# A two-helix minibinder against a rust fungus gag domain

A tryptophan stood out in the binding site, set in a helix among small and polar residues, with several lysines and arginines nearby. It belonged to a retrotransposon gag domain-containing protein from Austropuccinia psidii MF-1, possibly represented here by a single domain.

Target sequence: MSYSEKEALKQLPEASSWAKFSGIGEYDHMELIDYIDGLFITVPSIPDHWITARLNTAFKGHASIWYTEMKEIHGRRNWPWGKSQIIQKYSNGT

Starting binder, 71 residues: DDDIDELILKLETGLYNAKKRFYNEFQRRIAEAFEEGNEEEEKEEERNFFQMMDQLQEKFDQAFEKIIRED

Folding the sequences together gives this model.
Amino acid sequence: MSYSEKEALKQLPEASSWAKFSGIGEYDHMELIDYIDGLFITVPSIPDHWITARLNTAFKGHASIWYTEMKEIHGRRNWPWGKSQIIQKYSNGT
Amino acid sequence: DDDIDELILKLETGLYNAKKRFYNEFQRRIAEAFEEGNEEEEKEEERNFFQMMDQLQEKFDQAFEKIIRED
């Protein structure tokens, strides 16, 4: 990891500040997507693979199970792919 | 510096494998409770599973923050 990548990782919000997406309730998948998209805006030098490595932090409940299964089938991939999968899974209803 | 990349990859892989292991065990225990007709045990197993998933995630988050901050 380069020095600049390490400094970008330090700029990510602490885990305690991440809202957790469960697939139910008032915090919905579009709010999750907006939060992650915002990380690339606030830390523009962050490599995608470090966001996707941290992405587990953003899930709880059944959504965490779903995300774990997605990684088993497809691997980590990247955020554009992950965003599309979240939309496909959750856009028809909470 | 390269060690940090390795530590984070190891941590993510470990979390991932542990979550899969707990999920597989949970599925087994739920199936057994269902076969026995024990609805109370089904609810308890689900509660325990999500508590364990939350604990695993907390351990990952703590380890990740430690790696970032300690160089």

All structures and binding outcomes came from computational prediction, and none was measured. At the start, binder helix 1 ran from the tryptophan, target W50, past target N56 to target I65. Helix 2 returned by way of target T57 and R54. Each round mutated the incumbent, the best binder so far, and was judged against it.

## Around target I65, N56 and W50

Round 1 changed M to I at position 53, in binder helix 2, and predicted affinity stayed about level. The methionine had only grazed target S64 and I65, whereas the branched isoleucine rested against I65. That added hydrophobic contact brought no clear benefit, and the starting design remained the incumbent.

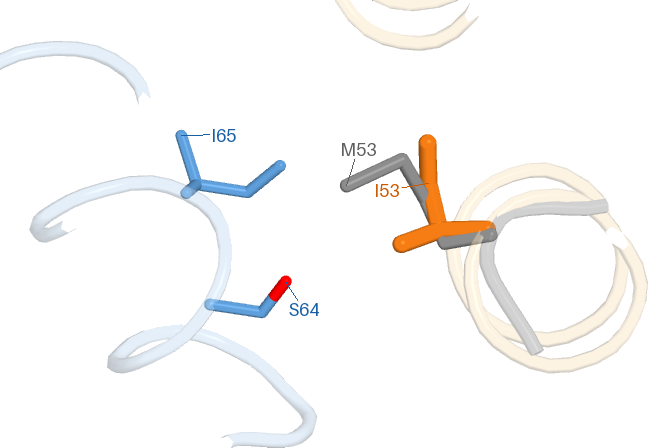
M to I at binder position 53 beside target S64 and I65, with the old side chain gray, the new one orange and target residues blue. Here and below, any dashes link polar atoms that lie close in one sampled model; a bond that most other predictions lack is treated as absent in the text.

Round 2 combined I to A at position 8 with L to R at position 15, and computed binding fell sharply. In helix 1, binder I8 had leaned on target W50 and binder L15 on target N56. The variant could not be placed reliably and was discarded. Alanine may have left the tryptophan uncovered, or arginine may have been repelled by target K71.

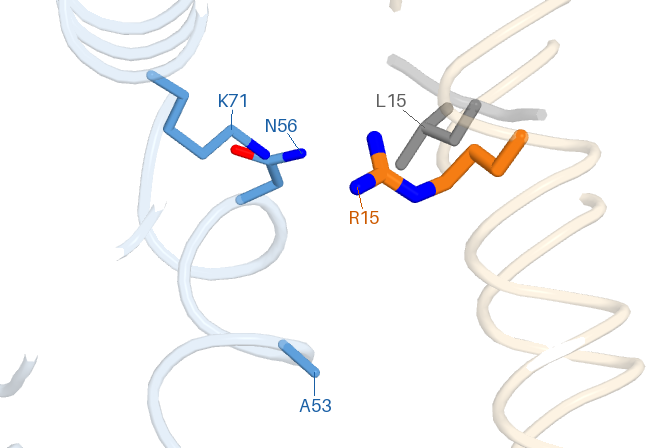
L to R at binder position 15, with target A53, N56 and K71.

In round 3, I to L at position 8 and Q to N at position 57 increased predicted affinity. Binder L8 reached target H49 and A53 as well as W50, while the shorter amide at binder position 57 moved from target N56 to T57. Hydrogen bonds appeared from binder D5 to target H49 and W50, and from binder E12 to target N56, although binder K19 lost its bond to target S64. Leucine's shape plausibly fitted this patch better, but the credit belonged to the pair, and both entered the incumbent.

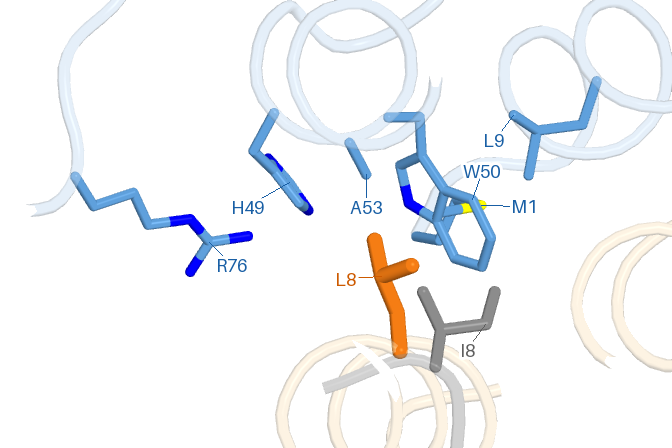
I to L at binder position 8, with target residues including H49, W50 and A53.

## Along binder helix 1

Round 4, Y to G at position 23, had little predicted effect. The binder's tyrosine had lain against target I65 and E69 and donated a hydrogen bond to the latter, while glycine made no lasting contact. Those interactions seemed dispensable, but the incumbent was kept.

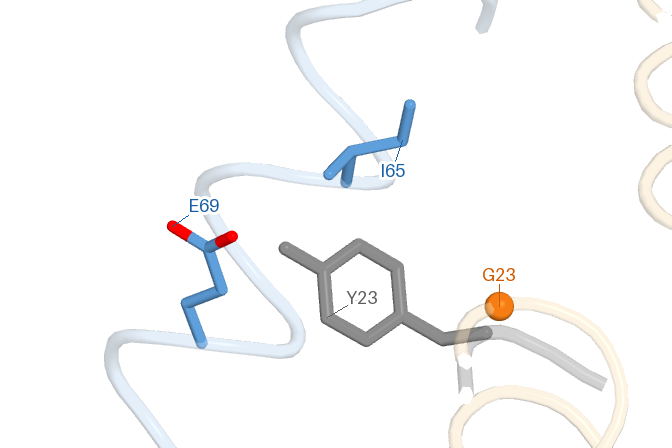
Y to G at binder position 23, with target I65 and E69.

Round 5 brought D to P at position 2, E to M at position 12 and E to G at position 46, and the predicted loss was large. Binder E12 had touched target A53, hydrogen-bonded to N56 and formed salt bridges with K71 and R76. Binder E46 had bonded to target H62, and binder D2 had merely brushed target M1. The rejected variant had no dependable placement. Removing the E12 charge was a likely cause, though proline and glycine could also have disturbed the helices.

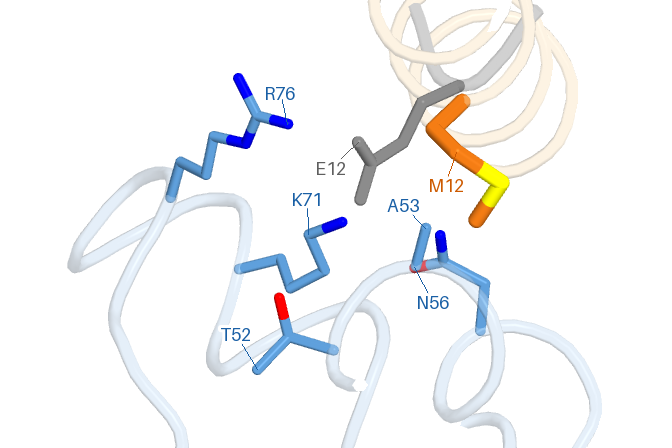
E to M at binder position 12, overlaid on the earlier design's pose, with target residues including N56, K71 and R76.

K to Y at position 19, in round 6, was predicted to destabilize the complex severely. The binder's lysine had donated a hydrogen bond to the backbone of target N56, and with tyrosine no trustworthy arrangement emerged. A rigid ring probably could not replace a slender, flexible chain ending in an amine, so lysine stayed.

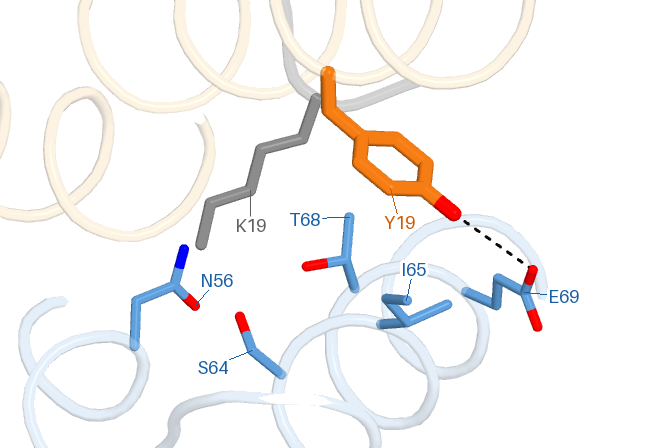
K to Y at binder position 19, with target residues including N56, S64 and T68.

Computed binding hardly moved in round 7, which changed F to Y at position 26. Binder F26 had only skimmed target I65, and tyrosine held no persistent contact. The added hydroxyl apparently found no partner, and the mutation was dropped.

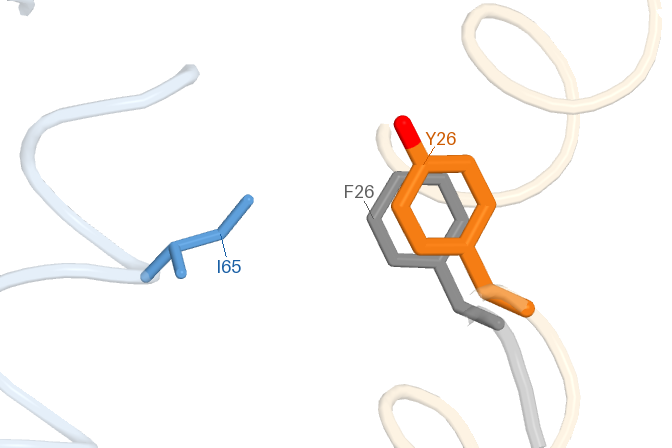
F to Y at binder position 26, with target I65.

## The end of the interface near the binder's termini

Round 8 paired D to W at position 1 with F to Y at position 64, and predicted affinity decreased. Tryptophan gave up the salt bridge from binder D1 to target K6. In helix 2, binder F64 had nestled among target L12, W50 and R54. Tyrosine instead met target A15, A53 and R54, hydrogen-bonding to R54 and the W50 backbone. Binder L8 also lost target H49 and A53, and binder I67 lost W50. The new polar bonds may have cost hydrophobic packing, though neither mutation was tested alone. Both were set aside.

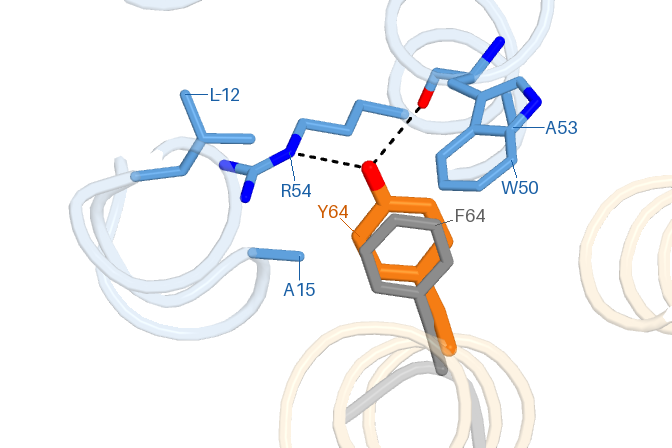
F to Y at binder position 64, with target L12, A15, W50, A53 and R54.

Round 9 changed L to V at position 9, with a neutral predicted effect. Both binder side chains barely reached target R76, so shortening this helix 1 residue presumably sacrificed little. Leucine was retained.

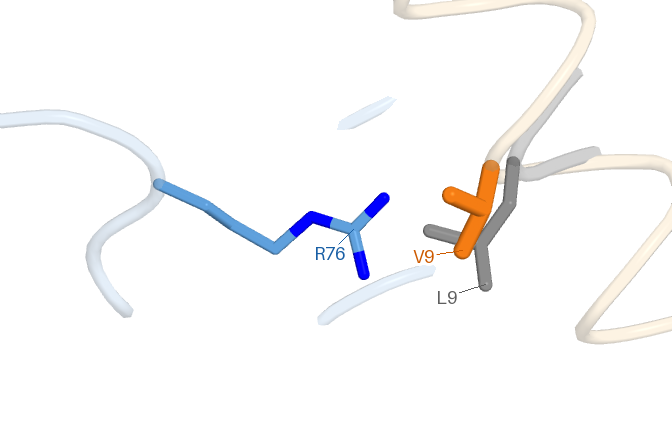
L to V at binder position 9, with target R76.

With D to N at position 71, round 10 produced a predicted gain. The binder's terminal aspartate had no stable contact in the incumbent, and asparagine only brushed target K6. Elsewhere, binder Y16 gained contact with target T68 and binder F64 with target A53, while binder D61 lost its salt bridge to target K20. The contacts offered no clear explanation, but this variant became the incumbent.

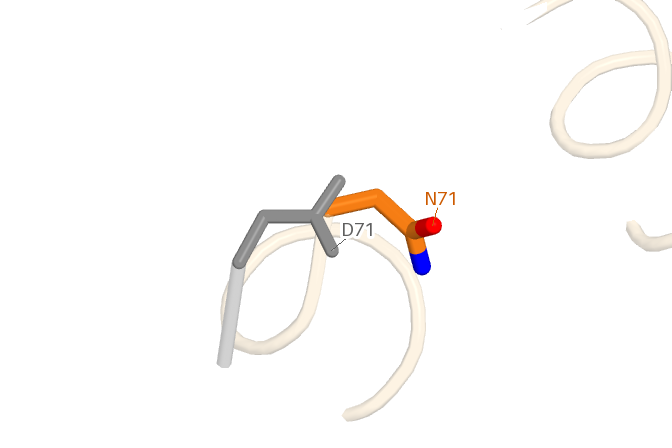
D to N at binder position 71, with no target residue near enough to be drawn.

I to L at position 68 left computed binding essentially unchanged in round 11. Near the end of binder helix 2, isoleucine had touched target L9 and K10, while leucine touched L9 and W50. Either aliphatic shape seemed to serve, and isoleucine stayed.

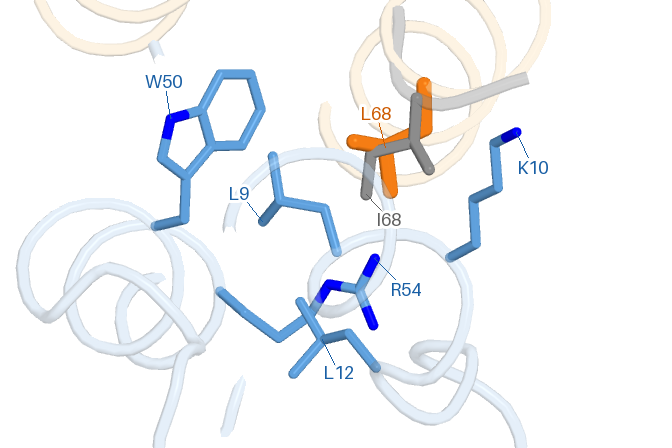
I to L at binder position 68, with target residues including L9, K10 and W50.

## The target surface from A53 to E72

Round 12 introduced N to K at position 57 and F to D at position 60, and predicted affinity dropped steeply. Both binder residues had sat against target T57, with F60 also covering target A53. No credible complex was obtained, and the pair was rejected. Charges probably suited this small, uncharged patch poorly, though the two effects could not be separated.

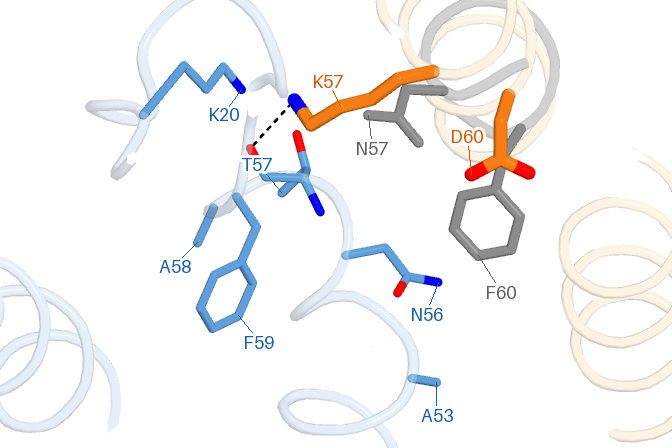
N to K at binder position 57 and F to D at position 60, with target residues including A53, N56 and T57.

Round 13 made three mutations, D to S at position 1, F to N at position 50 and M to I at position 53, and computed binding went up. Serine lost the salt bridge to target K6. Binder F50 had covered target G61, H62 and I65, whereas asparagine just skirted G61, and binder I53 made only glancing contacts. Meanwhile binder F26 met target H62, binder F49 met target G61, and binder K19 regained target S64. Removing a bulky ring may have let its neighbors settle closer. The isoleucine had been neutral in round 1, but no single mutation could be credited, and all three were carried forward.

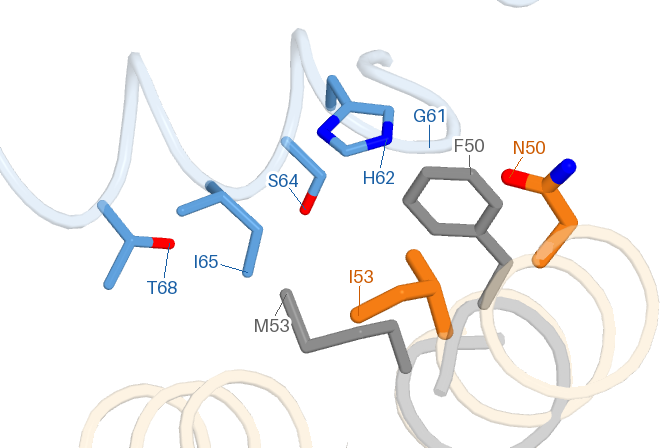
F to N at binder position 50 and M to I at position 53, with target G61, H62, S64, I65 and T68.

For K to V at position 19, in round 14, the predicted effect was strongly negative. Valine touched target T68 but could not make lysine's hydrogen bonds to target S64 and the N56 backbone. The binder shifted, and its D5 lost the bonds to target H49 and W50. Together with round 6, this suggested that the lysine's long reach and amine held the binder in register. It was kept.

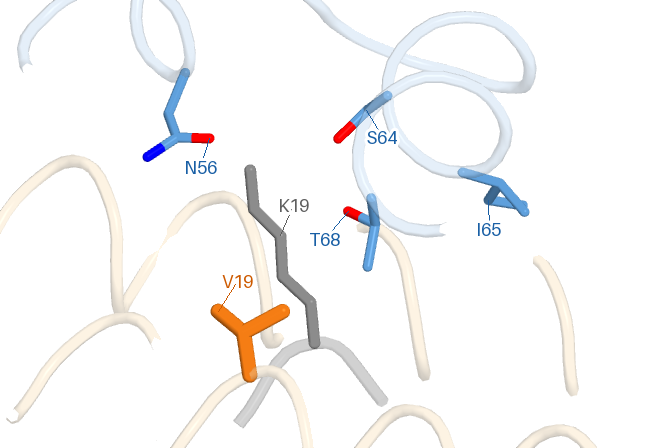
K to V at binder position 19, with target N56, S64, I65 and T68.

Round 15 combined Y to H at position 23, F to K at position 60 and N to Q at position 71, and computed binding went far down. Binder Y23 had rested on target I65, binder F60 on target A53 and T57, and binder N71 had grazed target K6 and K10. The variant's position was too uncertain to read, and it was discarded. As in round 12, a charge had replaced F60, making that mutation the main suspect.

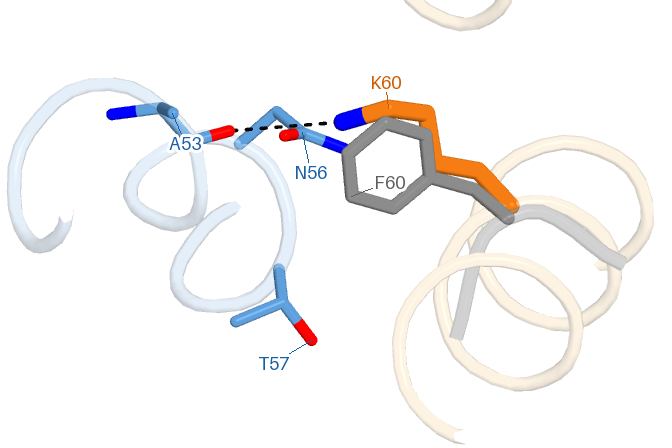
F to K at binder position 60, with target A53, N56 and T57.

Round 16 tested Y to H at position 23 alone, and predicted affinity held steady. The binder's histidine lay against target I65 as tyrosine had. This agreed with the tolerance of glycine in round 4 and pointed to the other mutations, most plausibly at position 60, for the loss in round 15. The incumbent stood.

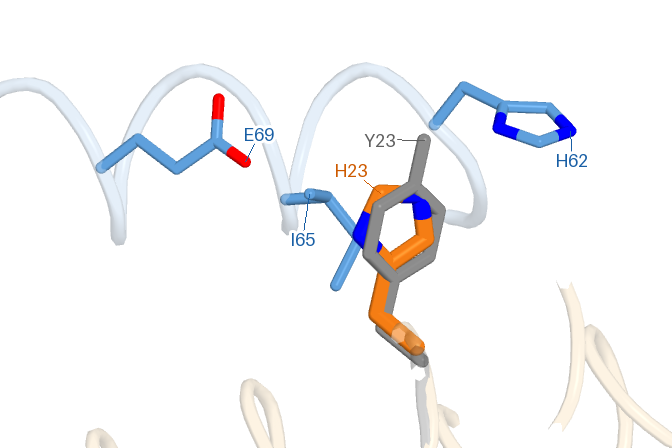
Y to H at binder position 23, with target H62, I65 and E69.

In round 17, Y to D at position 16 was predicted to stabilize the complex. The binder's tyrosine had contacted target T68 and E72, hydrogen-bonding to E72. Aspartate kept contact with T68, hydrogen-bonded to it and formed a salt bridge with target K71, which also paired with binder E12. A compact acid appeared to suit this polar, lysine-bearing spot, even though binder D61 lost a salt bridge to target R54. The mutation was adopted.

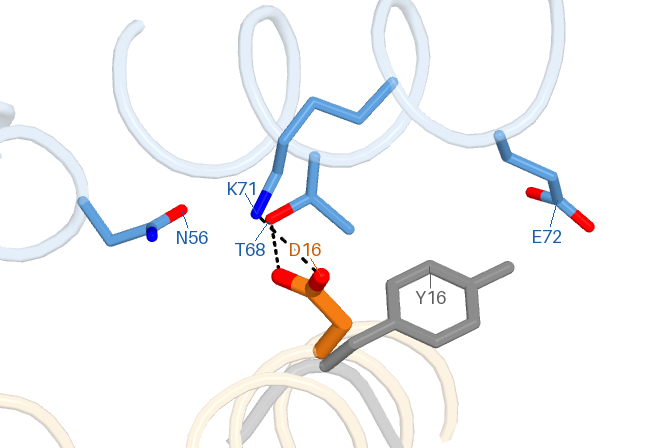
Y to D at binder position 16, with target N56, T68, K71 and E72.

## The whole interface

The round 17 design was the best overall, with a confidently modelled interface and a large predicted gain over the start. It carried binder S1, L8, D16, N50, I53, N57 and N71.

Final binder: SDDIDELLLKLETGLDNAKKRFYNEFQRRIAEAFEEGNEEEEKEEERNFNQMIDQLNEKFDQAFEKIIREN

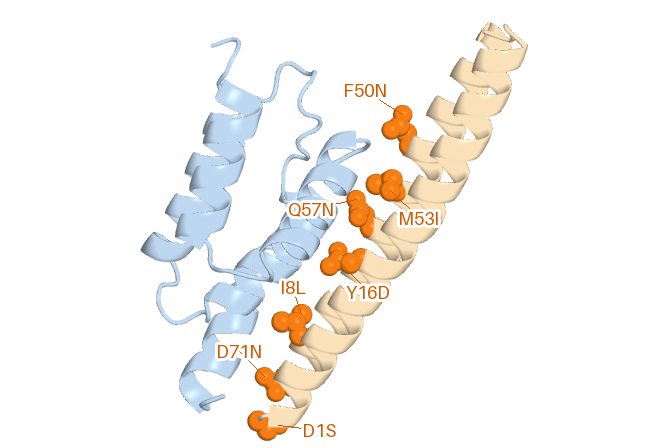
The final complex, with the target pale blue, the binder pale orange and side chains that differ from the start as orange spheres.

The predictions favored hydrophobic cover for target W50 and A53, supplied by binder L8, F60 and F64, with binder D5 hydrogen-bonding alongside. They also favored acids at binder positions 12 and 16 facing target K71, and lysine at position 19 reaching target S64 and the N56 backbone. Evidence was most direct for positions 16 and 19, since 8, 12, 60 and 64 were changed only in combination. Small amides at binder positions 50 and 57 belonged to favored combinations, while the substitutions at 9, 23, 26 and 68 made little difference.

The clearest thing to avoid was trading binder K19 for a ring or a short hydrophobic side chain. With less certainty, the predictions also disfavored a charge at position 60, loss of the acid at 12, a hydroxyl on the ring at 64, and alanine at 8 together with arginine at 15.